The target was a PapC-like C-terminal domain-containing protein from Acetobacteraceae.

Target sequence (residues cited without a prefix): MAATPLAFAQDRRPHPFMLMNLGPEAVVGVELSPAGEQRYGPSLIGRIELPAGSALHLTPPARFDCIADLRVRFADGRVEEHAREDLCQAQRVLRVPSAPR

Starting antibody Fv (heavy chain H:, light chain L:, each numbered sequentially): VH: EVQLVQSGAEVKKPGASVKVSCKASGFTYTGQRTHWVRQRPGQGLEWIGWINTNTGKTMFDPKFQGKARITVDASISTAYLELSRLRSDDTAVYYCSRVALKYWGQGTLVTVSS VL: AVVMTQTPLSLPVTLGQPASISCKSSQSLAFSEGKSSLNWFQQRPGQSPKRLIYLASRRASGVPDRFSGSGSGTDFTLKISRVEAEDLGVYYCWQNLDSPYTFGQGTKLEIK

Here is the predicted structure of the unmutated complex.
């Protein structure tokens, strides 16, 4: 009778999530860091931009940490961080910018 | 329209503290960060740090850690830079800025002299 | 911290002629394909700095077409196609890829 710790670990995989751009500036970058580590990798959106009012599905790297910080860059140069997002929660929608409307 | 207005010049003695204000107006979607930048006489620009005006989180250049404190009063749209244990080499113009340094305050001269 | 190195530190120019300023970073400033987090500022005597270029090559609103930014990764250039008297002052590059954000030393543009 053996426990399956690996099955538990695989249930903690990142899932694709929807990024909704509700602001006036295009999103030009979306970067991930393991929570609290300030080690942001390359942007998930490559050379494309997400226009104002649009949405995009983003796929985290398959082995990325479940609890991550996201850094969003806008076309006017602003940077916005979303700390400790749970990437392993299914069907997430992240709405940016987080500033009041 | 869009403005960042800073408090007036300050003259302080070594060992004192100073608190410079930066009032924001006319911003609607301005991003979450207010930055502070120092310029000593005849020298270049130095980034001090930022505050996220929504969360109060701060980040500093290590050389200002423990020297500078950045706070915000959201009810009056005002950020503050506080400098402690002032020395003569803290004499400088201090700027606030927003939107990846697109908008700048007029600067506040802080003079530290005996 | 990312070190930003500008050359030259002083640039004498003749009005109507081109000018070019280099900025090199100790680490790549690229955050996405074709996108680098590098900015250029102009400071005229007695004034607050003014943003000229962001994202390495995008001209800020109200900045004349004679200003252009180029480069990616670690090597960046600000060009003025035809220097005018109002262009005199000090130019700074600034990276906002990762905190702590850092400025170059500045390049003073002055008339010969």
């Amino acid at each position: 009778m053996a426990a399956t710790p690996l099955a538990f670990a695989q249930d903690r995989r990142p899932h694709p999530f929807m990024l909704m751009n509700l602001g006036p500036e295009a999103v030009v970058g979306v970067e991930l860091s393991p929570a609290g580590e300030q080690r942001y990798g390359p942007s998930l959106i490559g050379r494309i931009e997400l226009p104002a009012g649009s949405a995009l599905h983003l796929t985290p790297p398959a082995r990325f940490d479940c609890i991550a910080d996201l850094r969003v860059r806008f076309a006017d140069g602003r940077v916005e961080e979303h700390a400790r997002e749970d990437l392993c929660q299914a069907q997430r929608v992240l709405r940016v910018p987080s500033a009041p409307r | 329209e869009v403005q960042l207005v800073q408090s007036g010049a300050e003259v302080k003695k070594p060992g004192a503290s100073v608190k410079v204000s930066c009032k924001a107006s006319g911003f609607t979607y301005t991003g979450q960060r207010t930055h502070w930048v120092r310029q000593r006489p005849g020298q270049g620009l130095e980034w001090i740090g930022w505050i996220n005006t929504n969360t109060g989180k701060t980040m500093f250049d290590p050389k200002f850690q423990g020297k500078a404190r950045i706070t915000v009063d959201a009810s009056i749209s005002t950020a503050y830079l506080e400098l402690s244990r002032l020395r003569s080499d803290d004499t400088a113009v201090y700027y606030c800025s927003r939107v990846a340094l697109k908008y700048w305050g007029q600067g506040t001269l802080v003079t530290v002299s005996s | 911290a990312v070190v930003m190195t500008q050359t030259p530190l002083s640039l004498p120019v003749t009005l109507g002629q081109p000018a070019s300023i280099s900025c090199k970073s100790s680490q790549s400033l690229a955050f996405s394909e074709g996108k680098s987090s590098l900015n250029w500022f102009q400071q005229r005597p007695g004034q607050s700095p003014k943003r000229l270029i962001y994202l390495a090559s995008r001209r800020a609103s109200g900045v004349p077409d004679r200003f252009s930014g180029s480069g990616s990764g670690t090597d960046f250039t600000l060009k003025i196609s035809r220097v005018e008297a109002e262009d005199l002052g000090v130019y700074y590059c600034w990276q906002n890829l990762d905190s702590p954000y850092t400025f170059g030393q500045g390049t003073k543009l002055e008339i010969k």

Nothing was tested at the bench, so all structures and effects on binding are computed predictions.

## Candidate 1

H:R33Y/L:E33D replaced an arginine that lay against V79 and formed a salt bridge with E81, and shortened a CDR-L1 glutamate resting on R47. The candidate ranked far lower than the start. No reliable binding pose emerged, and neither edit could be blamed individually.

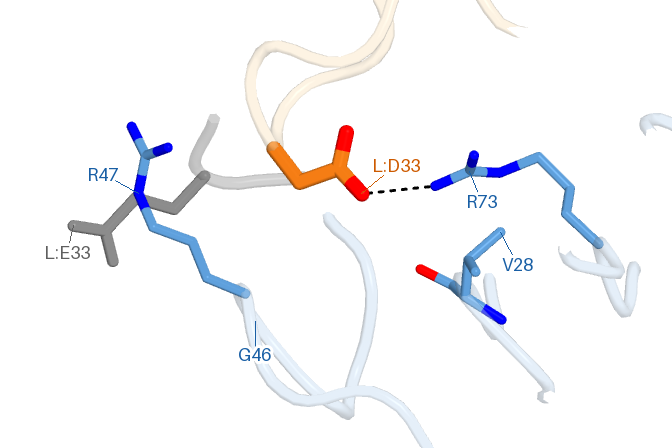
L:E33D near R47 and R73, with the old side chain gray, the new one orange and target residues blue. These views use one predicted model apiece and draw its polar contacts as dashes; only those that persist from model to model count as bonds in the text.

## Candidate 2

L:D98Y exchanged the CDR-L3 aspartate that paired with R71. Predicted affinity was much lower, and the complex could not be modelled with confidence. A bulky, neutral ring cannot form that salt bridge, which probably helped anchor the loop.

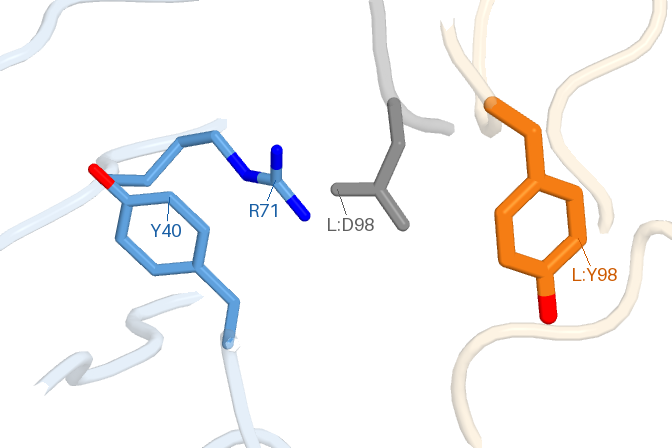
L:D98Y with target residues Y40 and R71.

## Candidate 3

H:R33Q/L:L97F removed the charge facing E81 and enlarged a CDR-L3 leucine whose backbone hydrogen-bonded to R71 and R73. It outperformed the start in silico and became the best design so far. L:F97 kept the backbone bonds, while H:Q33 only grazed V79 and E81. New packing of H:W50 against E81, L:S32 against G46 and L:L55 against G77 may have offset the lost salt bridge, though neither edit was tested alone.

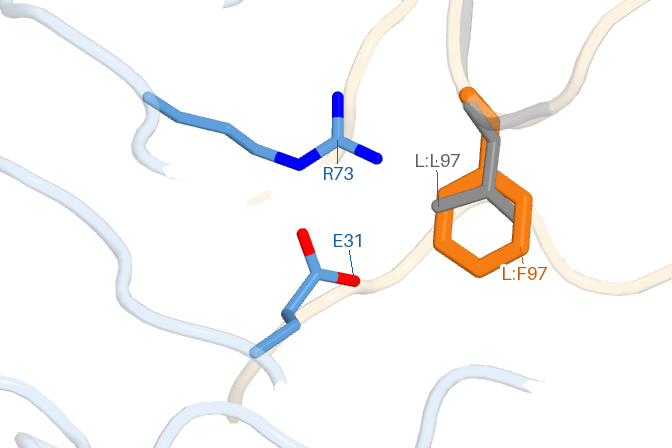
L:L97F with target residues E31 and R73.

## Candidate 4

L:F97Y added a hydroxyl to the residue holding R71 and R73 through its backbone. The ranking was essentially unchanged, and L:F97 stayed. The same bonds persisted, suggesting that the hydroxyl contributed little.

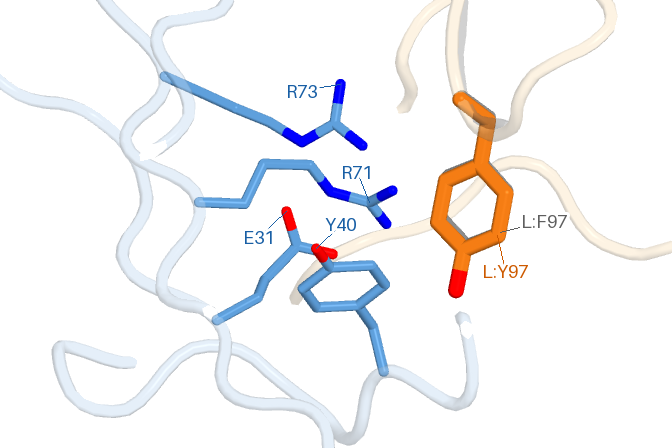
L:F97Y with target residues E31, Y40, R71 and R73.

## Candidate 5

L:Y101T shrank a CDR-L3 tyrosine that merely brushed V79. This candidate was far inferior by the score to the best design so far. Threonine made no lasting target contact, and although L:Y54 gained A75, the packing of H:W50 with E81 and L:L55 with G77 disappeared. The ring may have supported neighbouring binder residues.

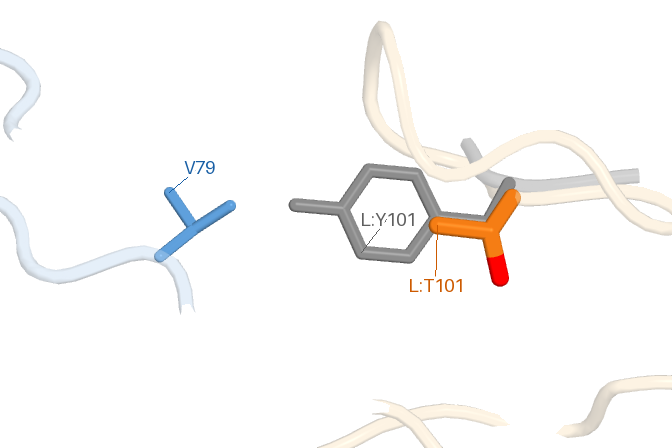
L:Y101T with target residue V79.

## Candidate 6

L:E33D, now alone, shortened the glutamate lying against R47. The result was expected to be a much weaker binder. The aspartate formed a backbone hydrogen bond with R47 and a salt bridge with R73, but the pose shifted: CDR-L1 gained contacts while the heavy chain lost packing with D76, G77 and E81. The new charge pair apparently came at the expense of the wider fit.

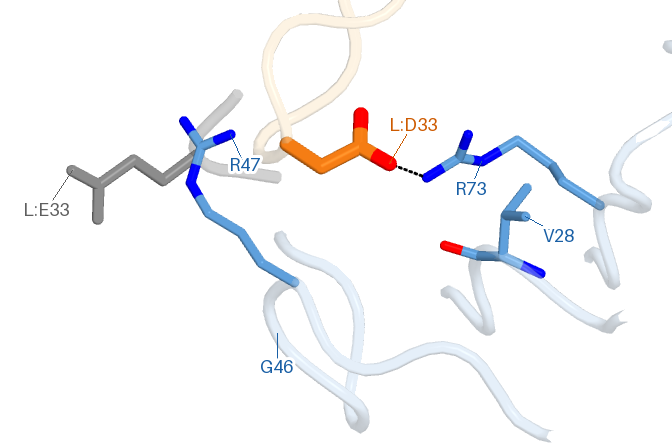
L:E33D with target residues V28, G46, R47 and R73.

## Candidate 7

L:F97H placed a smaller, polar ring at the position backbone-bonded to R71 and R73. It ranked about level with the best design so far and was not adopted. Those bonds survived, although one between H:Q32 and S98 was lost. The type of ring seemed to matter little.

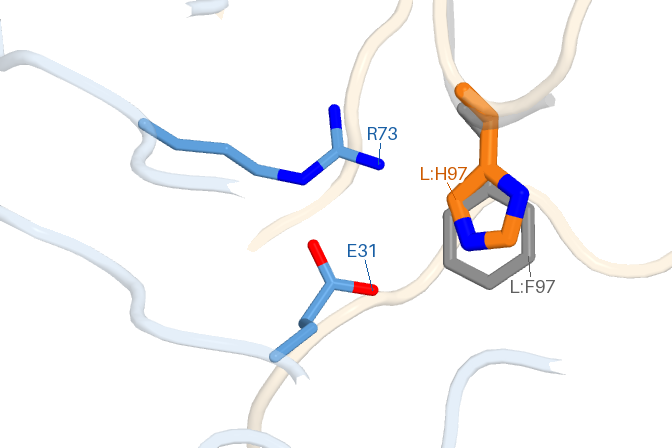
L:F97H with target residues E31 and R73.

## Candidate 8

L:R58Y replaced the CDR-L2 arginine that formed a salt bridge with E49. Predicted affinity fell. Tyrosine found no steady partner, and L:K35 lost its hydrogen bonds to the V28 and G46 backbones and its packing with R47. The charge pair may therefore have helped seat CDR-L1 as well.

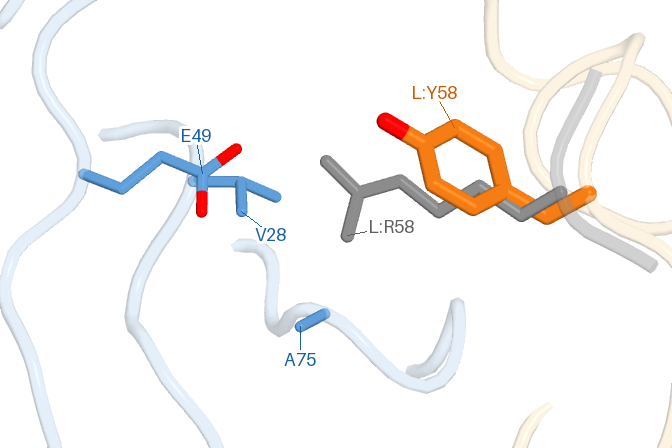
L:R58Y with target residues V28, E49 and A75.

## Candidate 9

L:L55G/L:F97L removed a side chain that touched A75 and G77, and restored the original leucine beside R71 and R73. The pair underperformed the best design so far in silico. L:L97 retained the backbone bonds and H:M59 reached Q38, but L:G55 had no stable contact. Lost nonpolar packing was a plausible cause, although the reversion could have contributed.

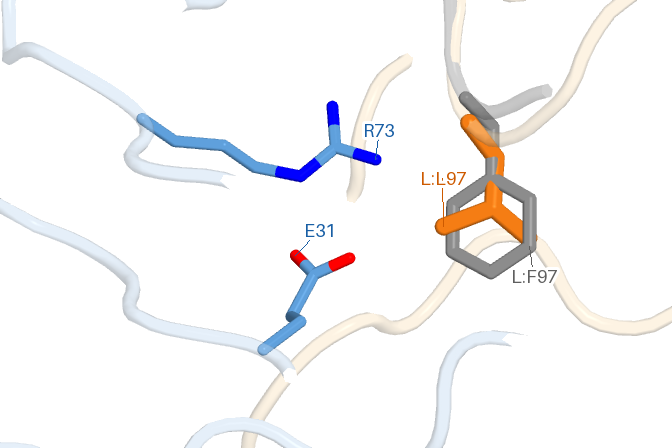
L:F97L with target residues E31 and R73.

## Candidate 10

L:Y54N changed a framework tyrosine resting against D76. The candidate ranked higher and became the best design so far. Asparagine hydrogen-bonded to the A75 backbone, while the heavy chain lost contacts with R78, E81 and S98. A compact amide may suit this polar turn of the target better than a large ring.

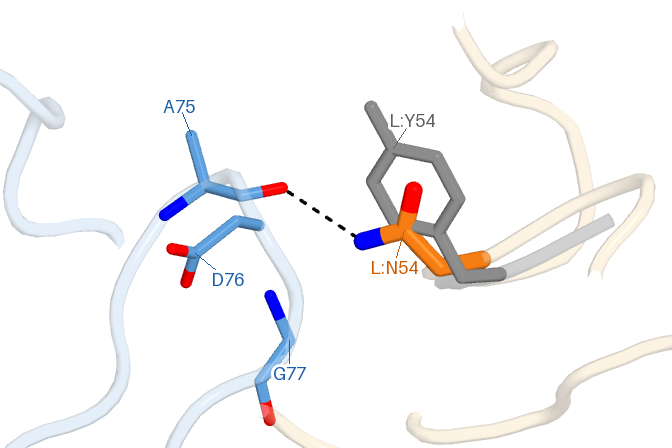
L:Y54N with target residues A75, D76 and G77.

## Candidate 11

H:A100Q/L:S37N enlarged both a CDR-H3 alanine touching G77 and a CDR-L1 serine hydrogen-bonded to R73. It was expected to bind far more weakly than the best design so far, and no dependable pose was found. Crowding at either site was a possible explanation.

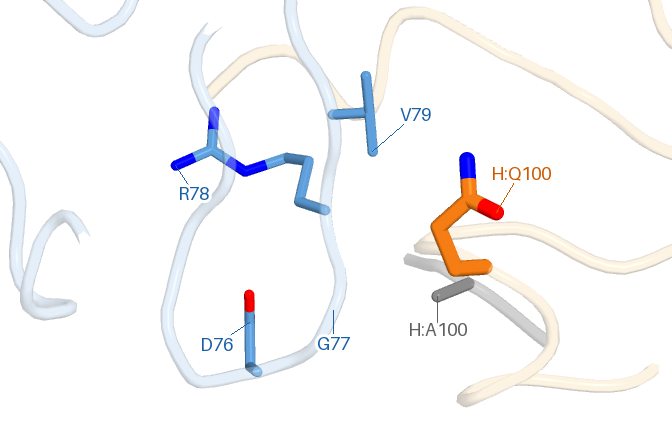
H:A100Q with target residues D76, G77, R78 and V79.

## Candidate 12

L:F31M/L:N54R replaced the asparagine bonded to A75 and a phenylalanine that lay against V28, G29 and R73, its backbone bonded to that of S43. By the score, this was greatly inferior. Methionine kept all but the G29 contact, while arginine retained the A75 bond and leaned on A75 and D76. Such modest contact changes did not explain the size of the drop.

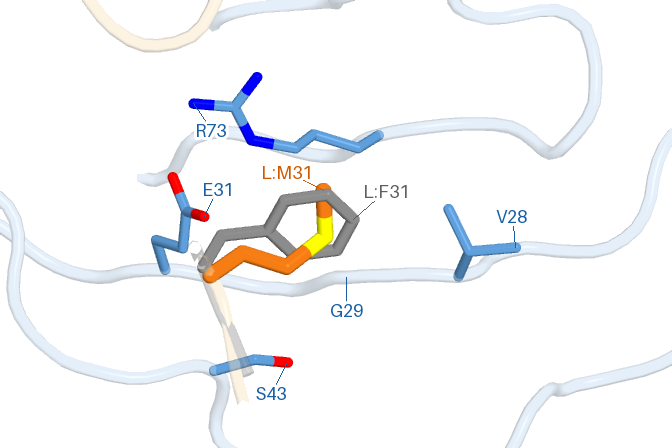
L:F31M with target residues V28, G29, S43 and R73.

## Candidate 13

L:S32G/L:S37G stripped the side chains from serines hydrogen-bonded to the G46 backbone and to R73, respectively. Predicted affinity dropped sharply. Both bonds vanished, and despite new packing elsewhere, CDR-L3 lost bonds to G77 and R73 and its salt bridge with R71. The glycines may have loosened CDR-L1 enough to disturb the adjacent loop.

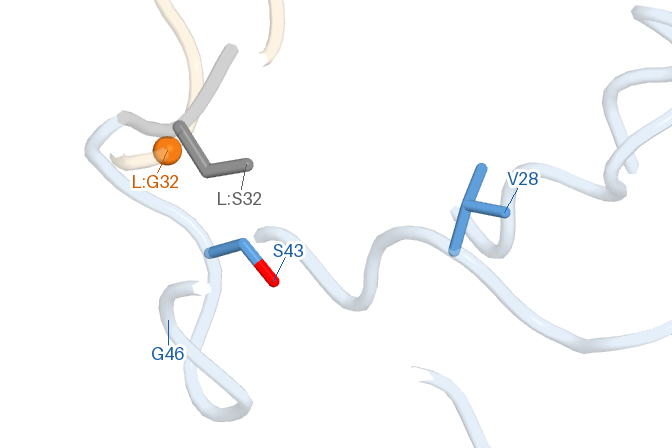
L:S32G with target residues V28, S43 and G46.

## Candidate 14

H:A100L/L:D98G enlarged the alanine against G77 and removed the carboxylate paired with R71. The candidate underperformed by a wide margin in silico and yielded no credible pose. Crowding and the missing charge were both plausible causes, echoing candidates 11 and 2, respectively.

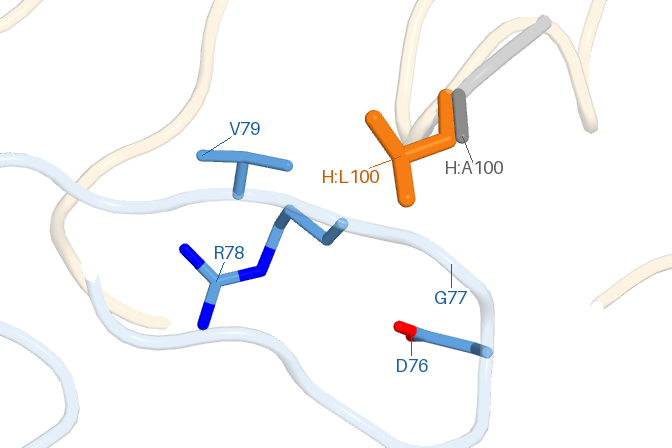
H:A100L laid onto the earlier design's pose, with target residues D76, G77, R78 and V79.

## Candidate 15

L:R58T/L:Y101K replaced the salt-bridge partner of E49 and the tyrosine at the edge of V79. It ranked far below the best design so far. Neither new residue held a target contact, though H:V99 regained R78. Single edits at each position had already lowered the ranking, so both probably contributed.

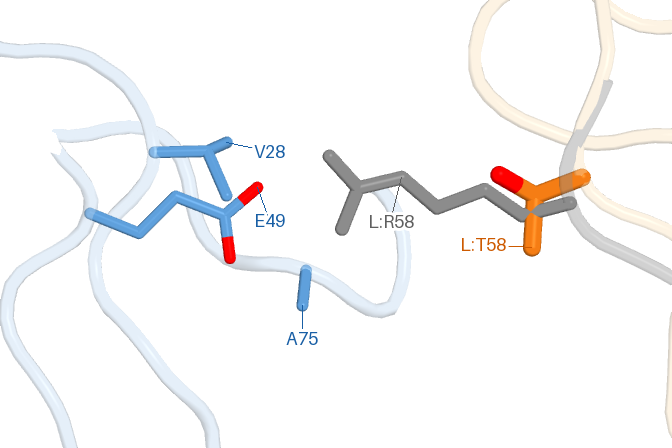
L:R58T with target residues V28, E49 and A75.

## Candidate 16

L:F31H/L:S37N altered the ring covering V28, G29 and R73 and the serine bonded to R73. A much weaker binder was predicted. Asparagine still bonded to R73, but histidine moved to G41 and P42, hydrogen-bonding to the Y40 and G41 backbones. L:S32 lost G46, and L:K35 lost its bond to V28. The polar ring may have drawn CDR-L1 out of place, although its effect was not isolated.

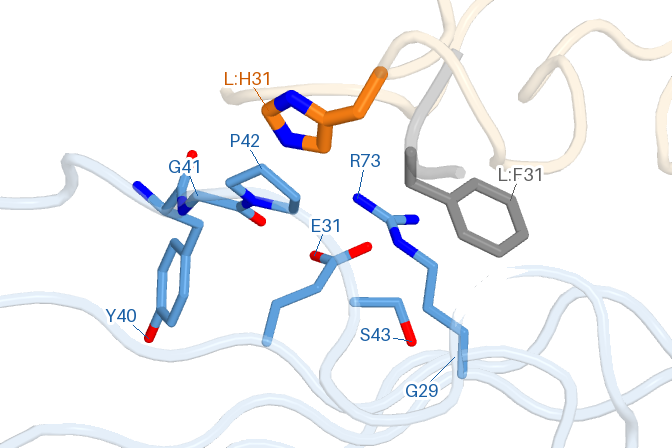
L:F31H with target residues G29, Y40, G41, P42 and R73.

## The final design and the target's preferences

Candidate 10 was the best overall. It carried H:R33Q/L:Y54N/L:L97F, had a confidently modelled interface and ranked far higher than the start.

Final sequence: VH: EVQLVQSGAEVKKPGASVKVSCKASGFTYTGQQTHWVRQRPGQGLEWIGWINTNTGKTMFDPKFQGKARITVDASISTAYLELSRLRSDDTAVYYCSRVALKYWGQGTLVTVSS VL: AVVMTQTPLSLPVTLGQPASISCKSSQSLAFSEGKSSLNWFQQRPGQSPKRLINLASRRASGVPDRFSGSGSGTDFTLKISRVEAEDLGVYYCWQNFDSPYTFGQGTKLEIK

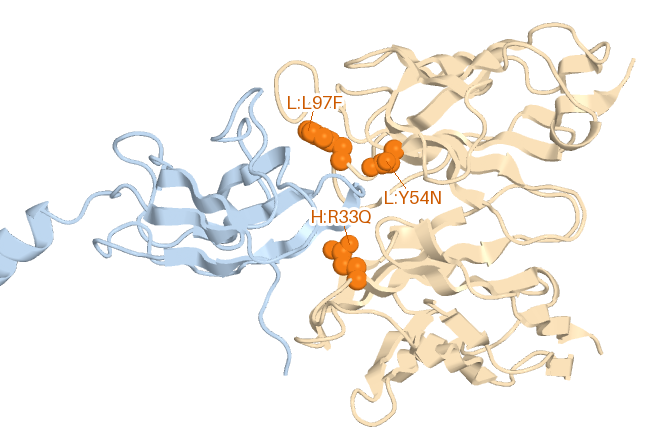
The final complex, with the target pale blue, the binder pale orange and the side chains changed by H:R33Q/L:Y54N/L:L97F as orange spheres.

The predictions favored an interface carried largely by the light chain, with the acidic L:D98 facing R71 and the basic L:R58 facing E49. At L:54, a small amide bonded to the A75 backbone was preferred over tyrosine. L:97 bound through its backbone and accepted phenylalanine, tyrosine or histidine about equally. L:E33 and L:Y101 were best left alone, despite their modest direct contacts.

Less certainly, because the evidence came from paired edits, the predictions favored a nonpolar ring at L:31 over V28 and G29, serines at L:32 and L:37 for G46 and R73, leucine at L:55 against A75, and a small residue at H:100 against G77. L:K35, which bonded to the target backbone at V28 and G46 to I48, and H:K57, which paired with E81, were never varied.

The changes to avoid were breaking the R71 or E49 salt bridges, adding bulk opposite G77, and trimming residues that appeared to support the loops. Even a new salt bridge was unfavorable when the pose shifted with it.